# Mutations in a minibinder designed against dihydropteridine reductase

A tryptophan set in a glycine-rich loop is the most distinctive residue of this site on dihydropteridine reductase from Bilateria. The starting binder has 73 residues and meets the target mainly through its second and third helices. All structures and binding outcomes here are predictions, unsupported by any affinity measurement.

Target sequence: MAATDAQKVIVYGGKGALGSACVQYFKAKHWWVASIDLSANEEANANVTVKMTESFTEQANQVTADVGDLLGEEKVDAIFCVAGGWAGGSAKAKTLFKNADLMWKQSVWTSTICSHLATKHLREGGLLTLAGAKAALGPTAGCIGYGMAKASVHQLCQSLSAPNSGLPPGSAAVAILPVTLDTPMNRKFMPDADVSCWTPLEYITELFYKWTTGESRPPSGTLMQLVTADGKTEATPML

Starting binder: MSEEFEAALDAETEKVKEKYEKYGKSPERLKILIEIAAKKFMKEHGLDPDNEDDYNEVFAEFSDRMFEWIAER

Co-folded model of the target and the binder:
């Protein structure tokens, strides 16, 4: 067997709570980790900084070029798209347009770029994860922009599983659909909250590791609900 | 909706505003604050938080009140 290069992952959203947990987890496993975000994660081996722009095409081209400069012809074992955010508002909200636009940029732009990166840099048999939301499996009347963006990510995940989607042979796209994440900042600022229904970041990073290394990986196109109750997290596919 | 129900929503919204200001105005934390407020409010008023339609209605009431207030500042 030829000597294996260090195993590699890209974390899109590597400065967020889940993203930084992914960077730390895979670094602790002695993997090479690239972070893609608005600012560098100093714990990552490499960083690509996303330039803020109102043009999706300009941002997508800038990130694609910079990842190409970083990796050349090299491939990664996984791409974790964990970028995203939340903003509220019903159809009558004064902020509807601003928040819908923001939700689209934070979830749909990022996921679409990661899909394209996967066509160039994901190895055969590799894993792309996307960030959905369990709430977007139904109506989100109080956060319409969020619901539309996350439902679009779900549709993208399913589209990538179809033949001729452009993903490398044997690769898979899997979306996680969490409810509420257990983060240090949320604990710090909500010390009286009941955290028994918050999903641990460690659960997700371990799940990504298992799926990346081929252990119990769901079929491509799977929307994996992550629901925590009484301190116990369950992963349930919805396909 | 009764004037009593509206007043109760308004009163709980003021508590959410105070926590939002205290917690650094984070969108992700605001979502959690609204979720908590909605479930608490439903329990106090005899509504089932596991009823998705009722939960979504109450969540929307808090979300719109919060974002209207944010937009006015």
């Amino acid at each position: 067997m030829a000597a294996t290069d260090a195993q590699k992952v890209i974390v899109y959203g590597g400065k967020g709570a889940l993203g930084s947990a992914c960077v730390q987890y895979f670094k602790a496993k002695h993997w090479w980790v690239a972070s893609i975000d608005l600012s560098a994660n100093e714990e990552a081996n490499a960083n690509v900084t996303v330039k803020m722009t109102e043009s999706f095409t300009e941002q997508a081209n800038q990130v694609t070029a910079d990842v190409g400069d970083l990796l050349g012809e090299e491939k990664v074992d996984a791409i974790f798209c964990v970028a995203g955010g939340w903003a509220g508002g019903s159809a009558k909200a004064k902020t509807l347009f601003k928040n819908a636009d923001l939700m689209w940029k934070q979830s749909v732009w990022t996921s679409t770029i990661c899909s394209h990166l996967a066509t160039k840099h994901l190895r055969e048999g590799g894993l792309l994860t996307l960030a959905g939301a369990k709430a977007a499996l139904g109506p989100t009347a109080g956060c319409i922009g969020y619901g539309m963006a996350k439902a679009s990510v779900h549709q993208l995940c399913q589209s990538l599983s179809a033949p001729n989607s452009g993903l490398p042979p044997g690769s898979a796209a899997v979306a996680i659909l969490p409810v509420t994440l257990d983060t240090p900042m949320n604990r710090k600022f909500m010390p009286d909250a009941d955290v028994s229904c918050w999903t641990p970041l460690e659960y997700i990073t371990e799940l990504f590791y298992k799926w990346t290394t081929g252990e119990s990986r769901p079929p491509s196109g799977t929307l994996m609900q992550l629901v925590t109750a009484d301190g116990k997290t369950e992963a349930t596919p919805m396909l | 909706m009764s004037e009593e129900f509206e007043a109760a929503l308004d009163a709980e919204t003021e508590k959410v505003k105070e926590k939002y200001e205290k917690y650094g105005k984070s969108p992700e934390r605001l979502k959690i604050l609204i979720e908590i407020a909605a479930k608490k409010f439903m329990k106090e008023h005899g509504l089932d938080p596991d009823n998705e339609d009722d939960y979504n209605e109450v969540f929307a009431e808090f979300s719109d009140r919060m974002f209207e207030w944010i937009a006015e500042r």

Each design is compared with its parent, the best binder up to that point. Mutations always refer to the binder.

(1) p.Phe59Glu replaces a helix 3 ring that rests against target Trp86 and Gly142. Predicted binding is much weaker. Glu59 only grazes those residues, and a new salt bridge from binder Glu68 to target Lys94 does not compensate. A carboxylate is probably a poor substitute for nonpolar surface beside the indole.

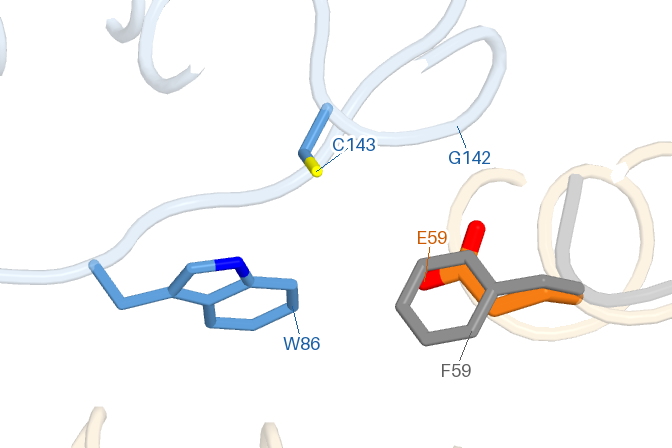
p.Phe59Glu near target Trp86, Gly142 and Cys143, with the old side chain gray, the new one orange and target residues blue. In every panel, a dashed line is a polar contact in that particular model; the description keeps to bonds found in a majority of the models.

(2) p.Phe67Pro + p.Glu72Arg alters helix 3, where Phe67 lies along target Trp86, Ala87 and Gly88, and Glu72 brushes target Lys94. The calculation strongly disfavors the pair. No reliable bound arrangement emerges. Proline may disrupt the helix, although neither mutation is tested alone.

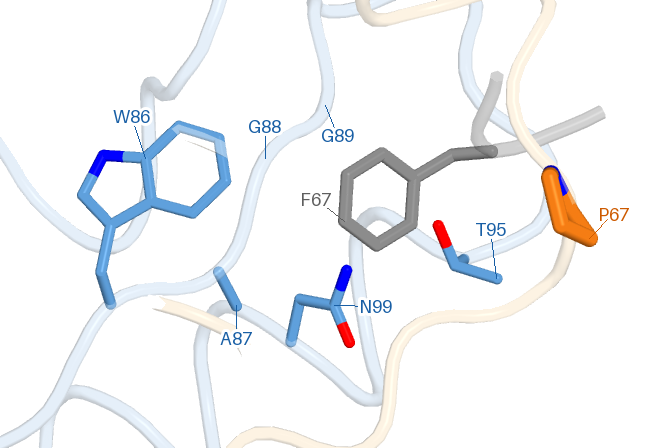
p.Phe67Pro beside target Trp86 to Gly89, Thr95 and Asn99.

(3) p.Pro27Gly removes a helix 2 ring in marginal contact with target Trp86. The design outperforms the starting binder in silico and becomes the parent. Gly27 remains marginal, but binder Ile34 now meets target Trp86 and binder Phe67 reaches target Asn99. A smaller, more flexible residue may let the helices settle against the site.

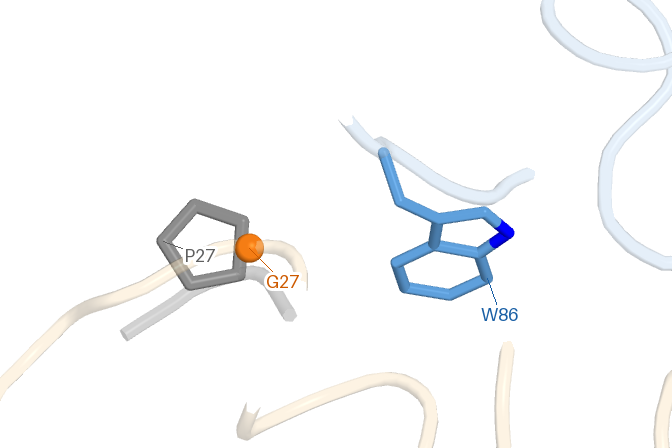
p.Pro27Gly next to target Trp86.

(4) p.Ala60Phe enlarges a helix 3 residue that skims target Ala141 and Gly142. It is predicted to weaken binding greatly. The ring contacts both residues and target Ser90, but binder Ser63 and Asp64 lose their hydrogen bonds to the backbone of target Gly89 and Ser90, respectively. Binder Phe59 also leaves target Gly142. The added bulk seems to pry the helix away from these loops.

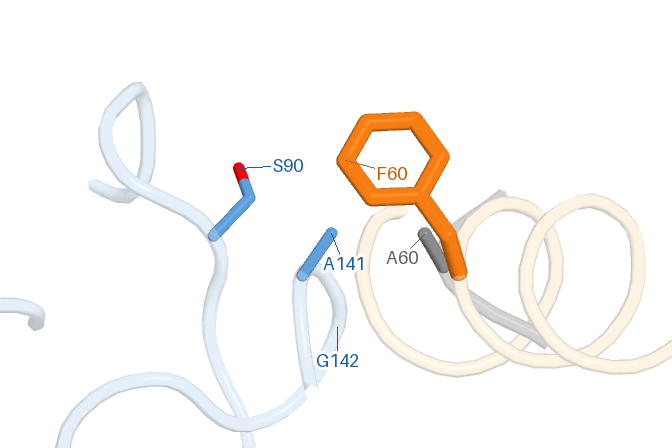
p.Ala60Phe with target Ser90, Ala141 and Gly142.

(5) p.Gly27Val + p.Ala60Ile puts branched side chains at two points of light contact, the first with target Trp86 and the second with target Ala141 and Gly142. This design underperforms its parent by a wide margin in silico. The binder cannot be placed with confidence, so crowding at either position is only a conjecture.

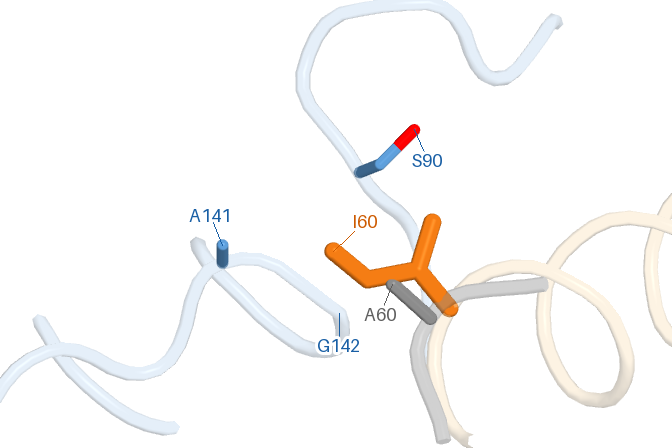
p.Ala60Ile with target Ser90, Ala141 and Gly142.

(6) p.Gly27Ile adds a side chain where glycine scarcely reaches target Trp86. The design is predicted to bind far more weakly. Ile27 presses against target Trp86 and Ala87, while the two contacts gained in design 3 disappear. Bulk here probably prevents closer packing elsewhere.

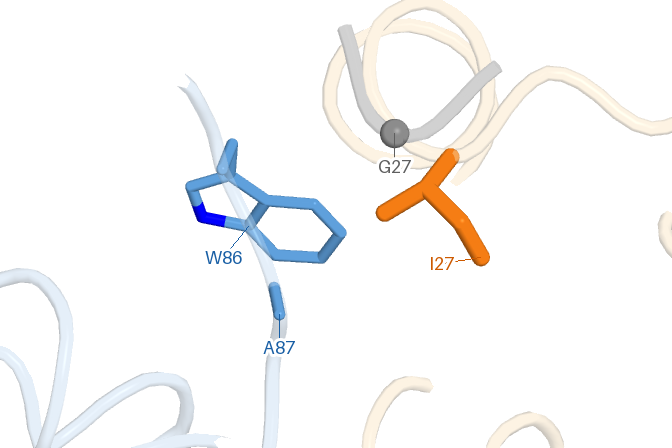
p.Gly27Ile beside target Trp86 and Ala87.

(7) p.Arg29Leu + p.Ala60Val changes a helix 2 arginine lying on target Phe189 and Met190, along with the alanine bordering target Ala141 and Gly142. Predicted binding is essentially unchanged, and the parent is retained. Leu29 keeps only Phe189, whereas Val60 sits more firmly against both loop residues. The effects may cancel, or both may be small.

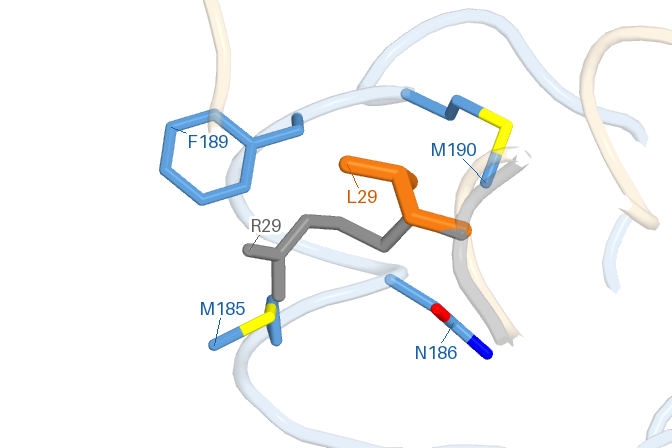
p.Arg29Leu facing target Met185, Asn186, Phe189 and Met190.

(8) p.Arg29Ile + p.Lys31Asn replaces the same arginine on target Phe189 and Met190, and a lysine that lies against target Trp86 and hydrogen-bonds to the backbone of target Val179. The calculation disfavors this design. Ile29 contacts target Met185 and Phe189, and Asn31 keeps Trp86 but lacks the hydrogen bond. Asparagine is probably too short to reach, though either mutation could cause the decline.

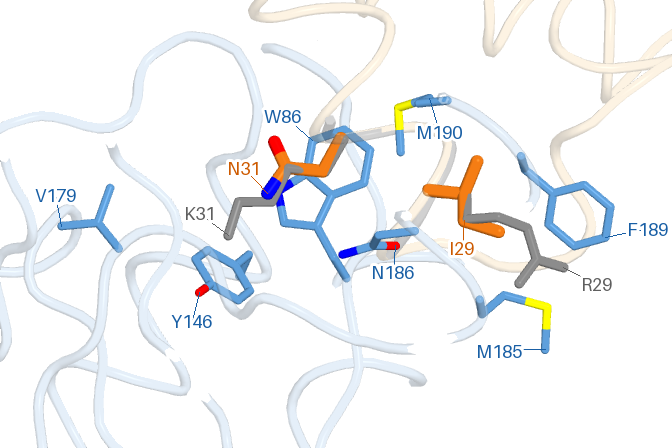
p.Arg29Ile + p.Lys31Asn among target residues including Trp86, Val179, Met185 and Phe189.

(9) p.Tyr23Ala + p.Phe67Gln removes two rings: Tyr23 of helix 1 touches target Phe189, and Phe67 touches target Trp86 to Gly88 and Asn99. Predicted binding is stronger, and both mutations are carried forward. Ala23 still meets Phe189, Gln67 rests on Gly88 and hydrogen-bonds to Asn99, and binder Arg29 gains target Met185. An amide may suit this polar edge better than a ring, but its contribution is not isolated.

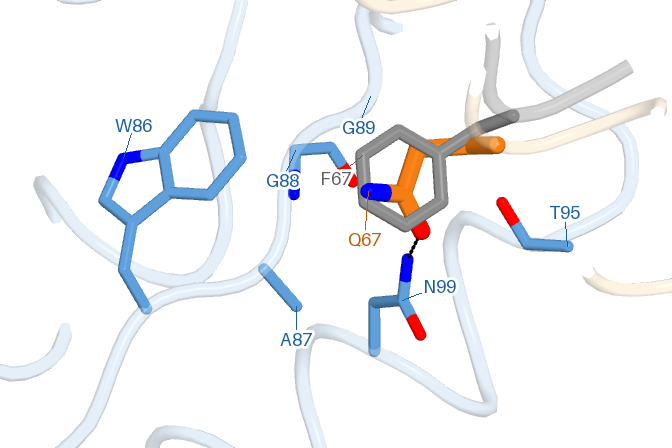
p.Phe67Gln beside target Trp86 to Gly89, Thr95 and Asn99.

(10) p.Arg29Tyr + p.Phe59Lys exchanges the arginine, now spanning target Met185, Asn186, Phe189 and Met190, and the ring on target Trp86 and Gly142. The design is heavily disfavored by the calculation. Tyr29 contacts Phe189 and Met190 and hydrogen-bonds to the Phe189 backbone, but Lys59 finds no lasting partner. As in design 1, trading Phe59 for a charged residue is a likely cost, although the tyrosine may contribute.

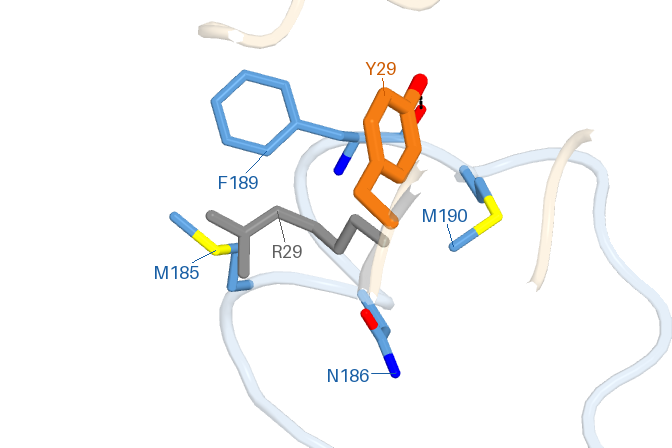
p.Arg29Tyr facing target Met185, Asn186, Phe189 and Met190.

(11) p.Ile32Thr + p.Ile36Glu makes two helix 2 positions polar. Ile32 sits against target Thr180 and Met190, while Ile36 grazes target Met190 and Ala193. The pair is predicted to weaken binding. Thr32 adds target Asn186 and Trp198, Glu36 leans on Ala193, and binder Glu35 hydrogen-bonds to Thr180, but binder Arg29 loses target Asn186 and Phe189. That loss, or a charge beside nonpolar residues, may outweigh the gains.

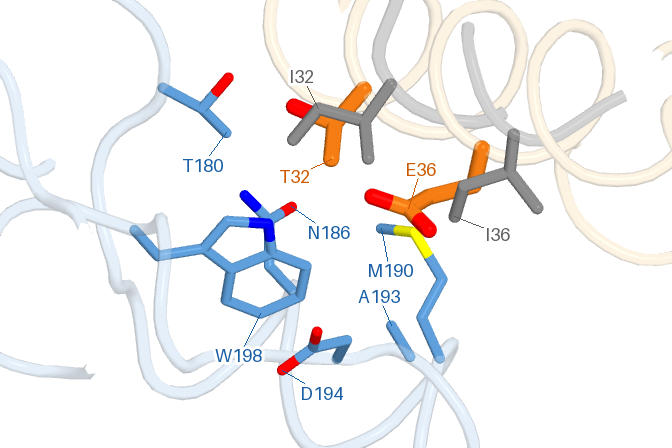
p.Ile32Thr + p.Ile36Glu near target Thr180, Asn186, Met190, Ala193 and Trp198.

(12) p.Glu28Met + p.Lys31Glu affects a glutamate touching target Gly85 and the lysine linking target Trp86 and Val179. The design underperforms in silico. Met28 retains Gly85, and Glu31 both contacts and hydrogen-bonds to Trp86, but the Val179 bond is gone. One possible cause is that a carboxylate cannot donate a hydrogen bond to a backbone carbonyl.

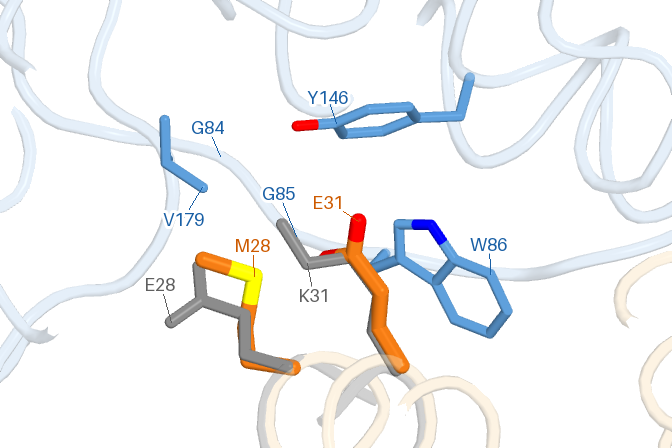
p.Glu28Met + p.Lys31Glu near target Gly85, Trp86 and Val179.

(13) p.Lys31Met alone replaces the lysine that lies on target Trp86 and bonds to target Val179. Predicted binding stays about level, and the parent stands. Met31 preserves the Trp86 contact without the hydrogen bond. That bond therefore appears dispensable given a long nonpolar side chain, and its loss alone is unlikely to explain designs 8 and 12.

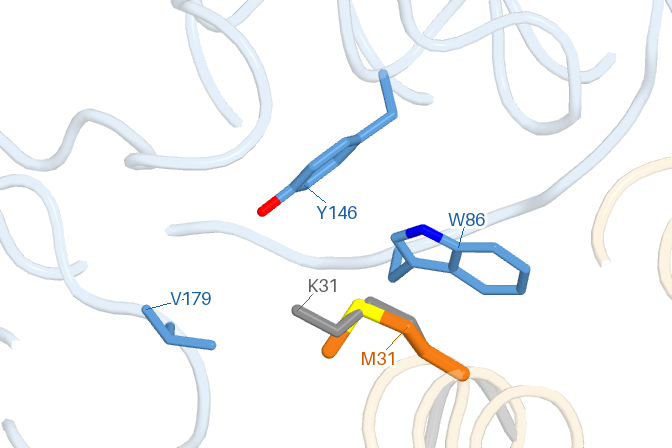
p.Lys31Met with target Trp86, Tyr146 and Val179.

(14) p.Arg29Tyr + p.Ile32Pro changes the arginine covering target Met185, Asn186, Phe189 and Met190, and the isoleucine on target Thr180 and Met190. Much weaker binding is predicted. Pro32 keeps both partners, but Tyr29 makes only glancing contacts and binder Glu28 loses target Gly85. Proline may distort helix 2, though tyrosine is also present in the similarly disfavored design 10.

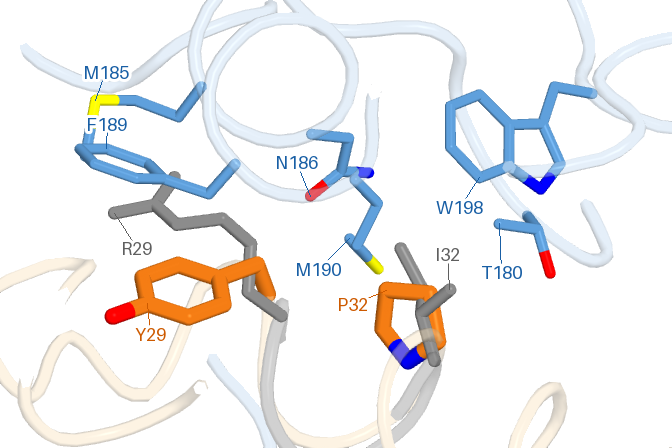
p.Arg29Tyr + p.Ile32Pro near target Thr180, Met185, Asn186, Phe189 and Met190.

(15) p.Leu33Met + p.Ala60His replaces a leucine on target Met190 and the alanine at the fringe of target Ala141 and Gly142. The design is predicted to bind more weakly. Met33 holds Met190, and His60 contacts and hydrogen-bonds to target Ser90, but binder Ser63 no longer nestles against Gly142. As in design 4, a ring at position 60 may displace its neighbors.

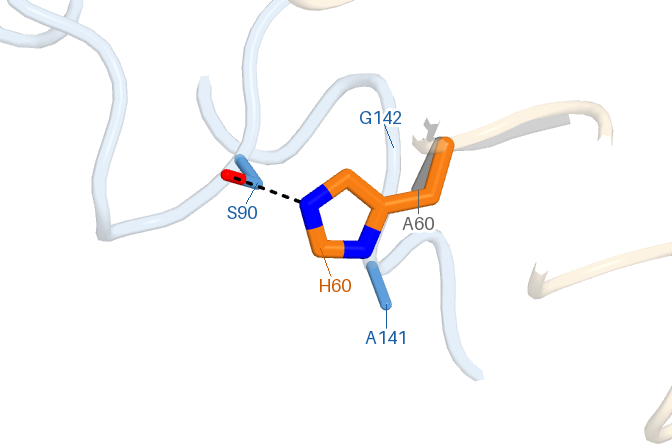
p.Ala60His with target Ser90, Ala141 and Gly142.

(16) p.Arg29Leu + p.Ile32Thr substitutes the arginine across target Met185, Asn186, Phe189 and Met190, and the isoleucine against target Thr180 and Met190. The calculation favors the pair, and both are kept. Leu29 maintains all four contacts, while Thr32 adds target Trp198 and a hydrogen bond to Asn186. Binder Glu35 and Gln67 gain hydrogen bonds to target Thr180 and Thr95, respectively, although binder Glu68 loses its salt bridge to target Lys94. Neither mutation brought a net gain with a different partner (designs 7 and 11), so they may cooperate, or those partners may have masked a benefit.

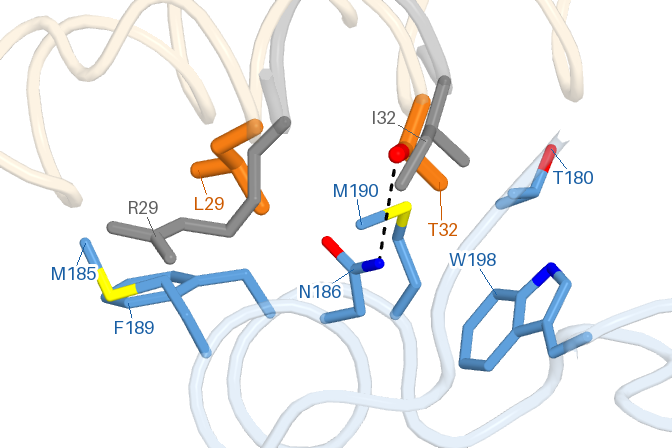
p.Arg29Leu + p.Ile32Thr near target Thr180, Met185, Asn186, Phe189, Met190 and Trp198.

Design 16 is the best overall and is predicted to bind far more tightly than the starting binder, with a confidently modelled interface. It carries p.Tyr23Ala + p.Pro27Gly + p.Arg29Leu + p.Ile32Thr + p.Phe67Gln.

Final binder: MSEEFEAALDAETEKVKEKYEKAGKSGELLKTLIEIAAKKFMKEHGLDPDNEDDYNEVFAEFSDRMQEWIAER

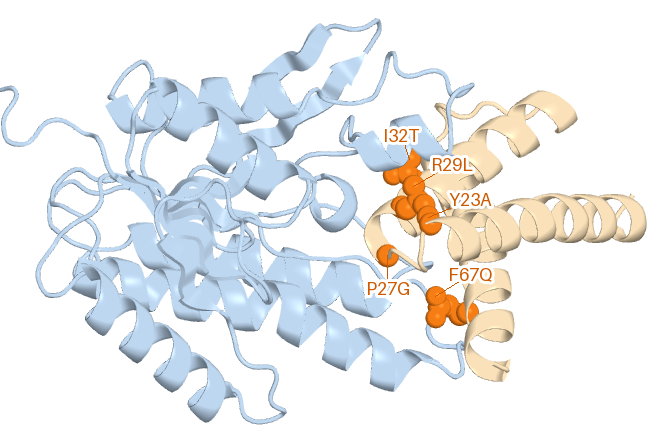
The final complex, with the target pale blue, the binder pale orange and side chains that differ from the start as orange spheres.

The predictions favor a binder that covers two hydrophobic patches. Target Trp86 takes nonpolar surface from binder Leu30, Ile34, Phe59 and a long side chain, lysine or methionine, at position 31. The target helix bearing Met185, Phe189 and Met190 takes binder Ala23, Leu29, Leu33 and Ile36. Around these patches, the preferred design places hydrogen-bonding side chains: binder Thr32 and Glu35 for target Asn186 and Thr180, binder Ser63 and Asp64 for target Gly89, Ser90 and Gly142, and binder Gln67 for target Thr95 and Asn99.

The predictions also favor glycine at binder position 27 and a small residue at 60, and argue against a charge at 59. Proline at 32 or 67, tyrosine at 29, asparagine or glutamate at 31 and glutamate at 36 also look worth avoiding, although that evidence comes only from paired mutations.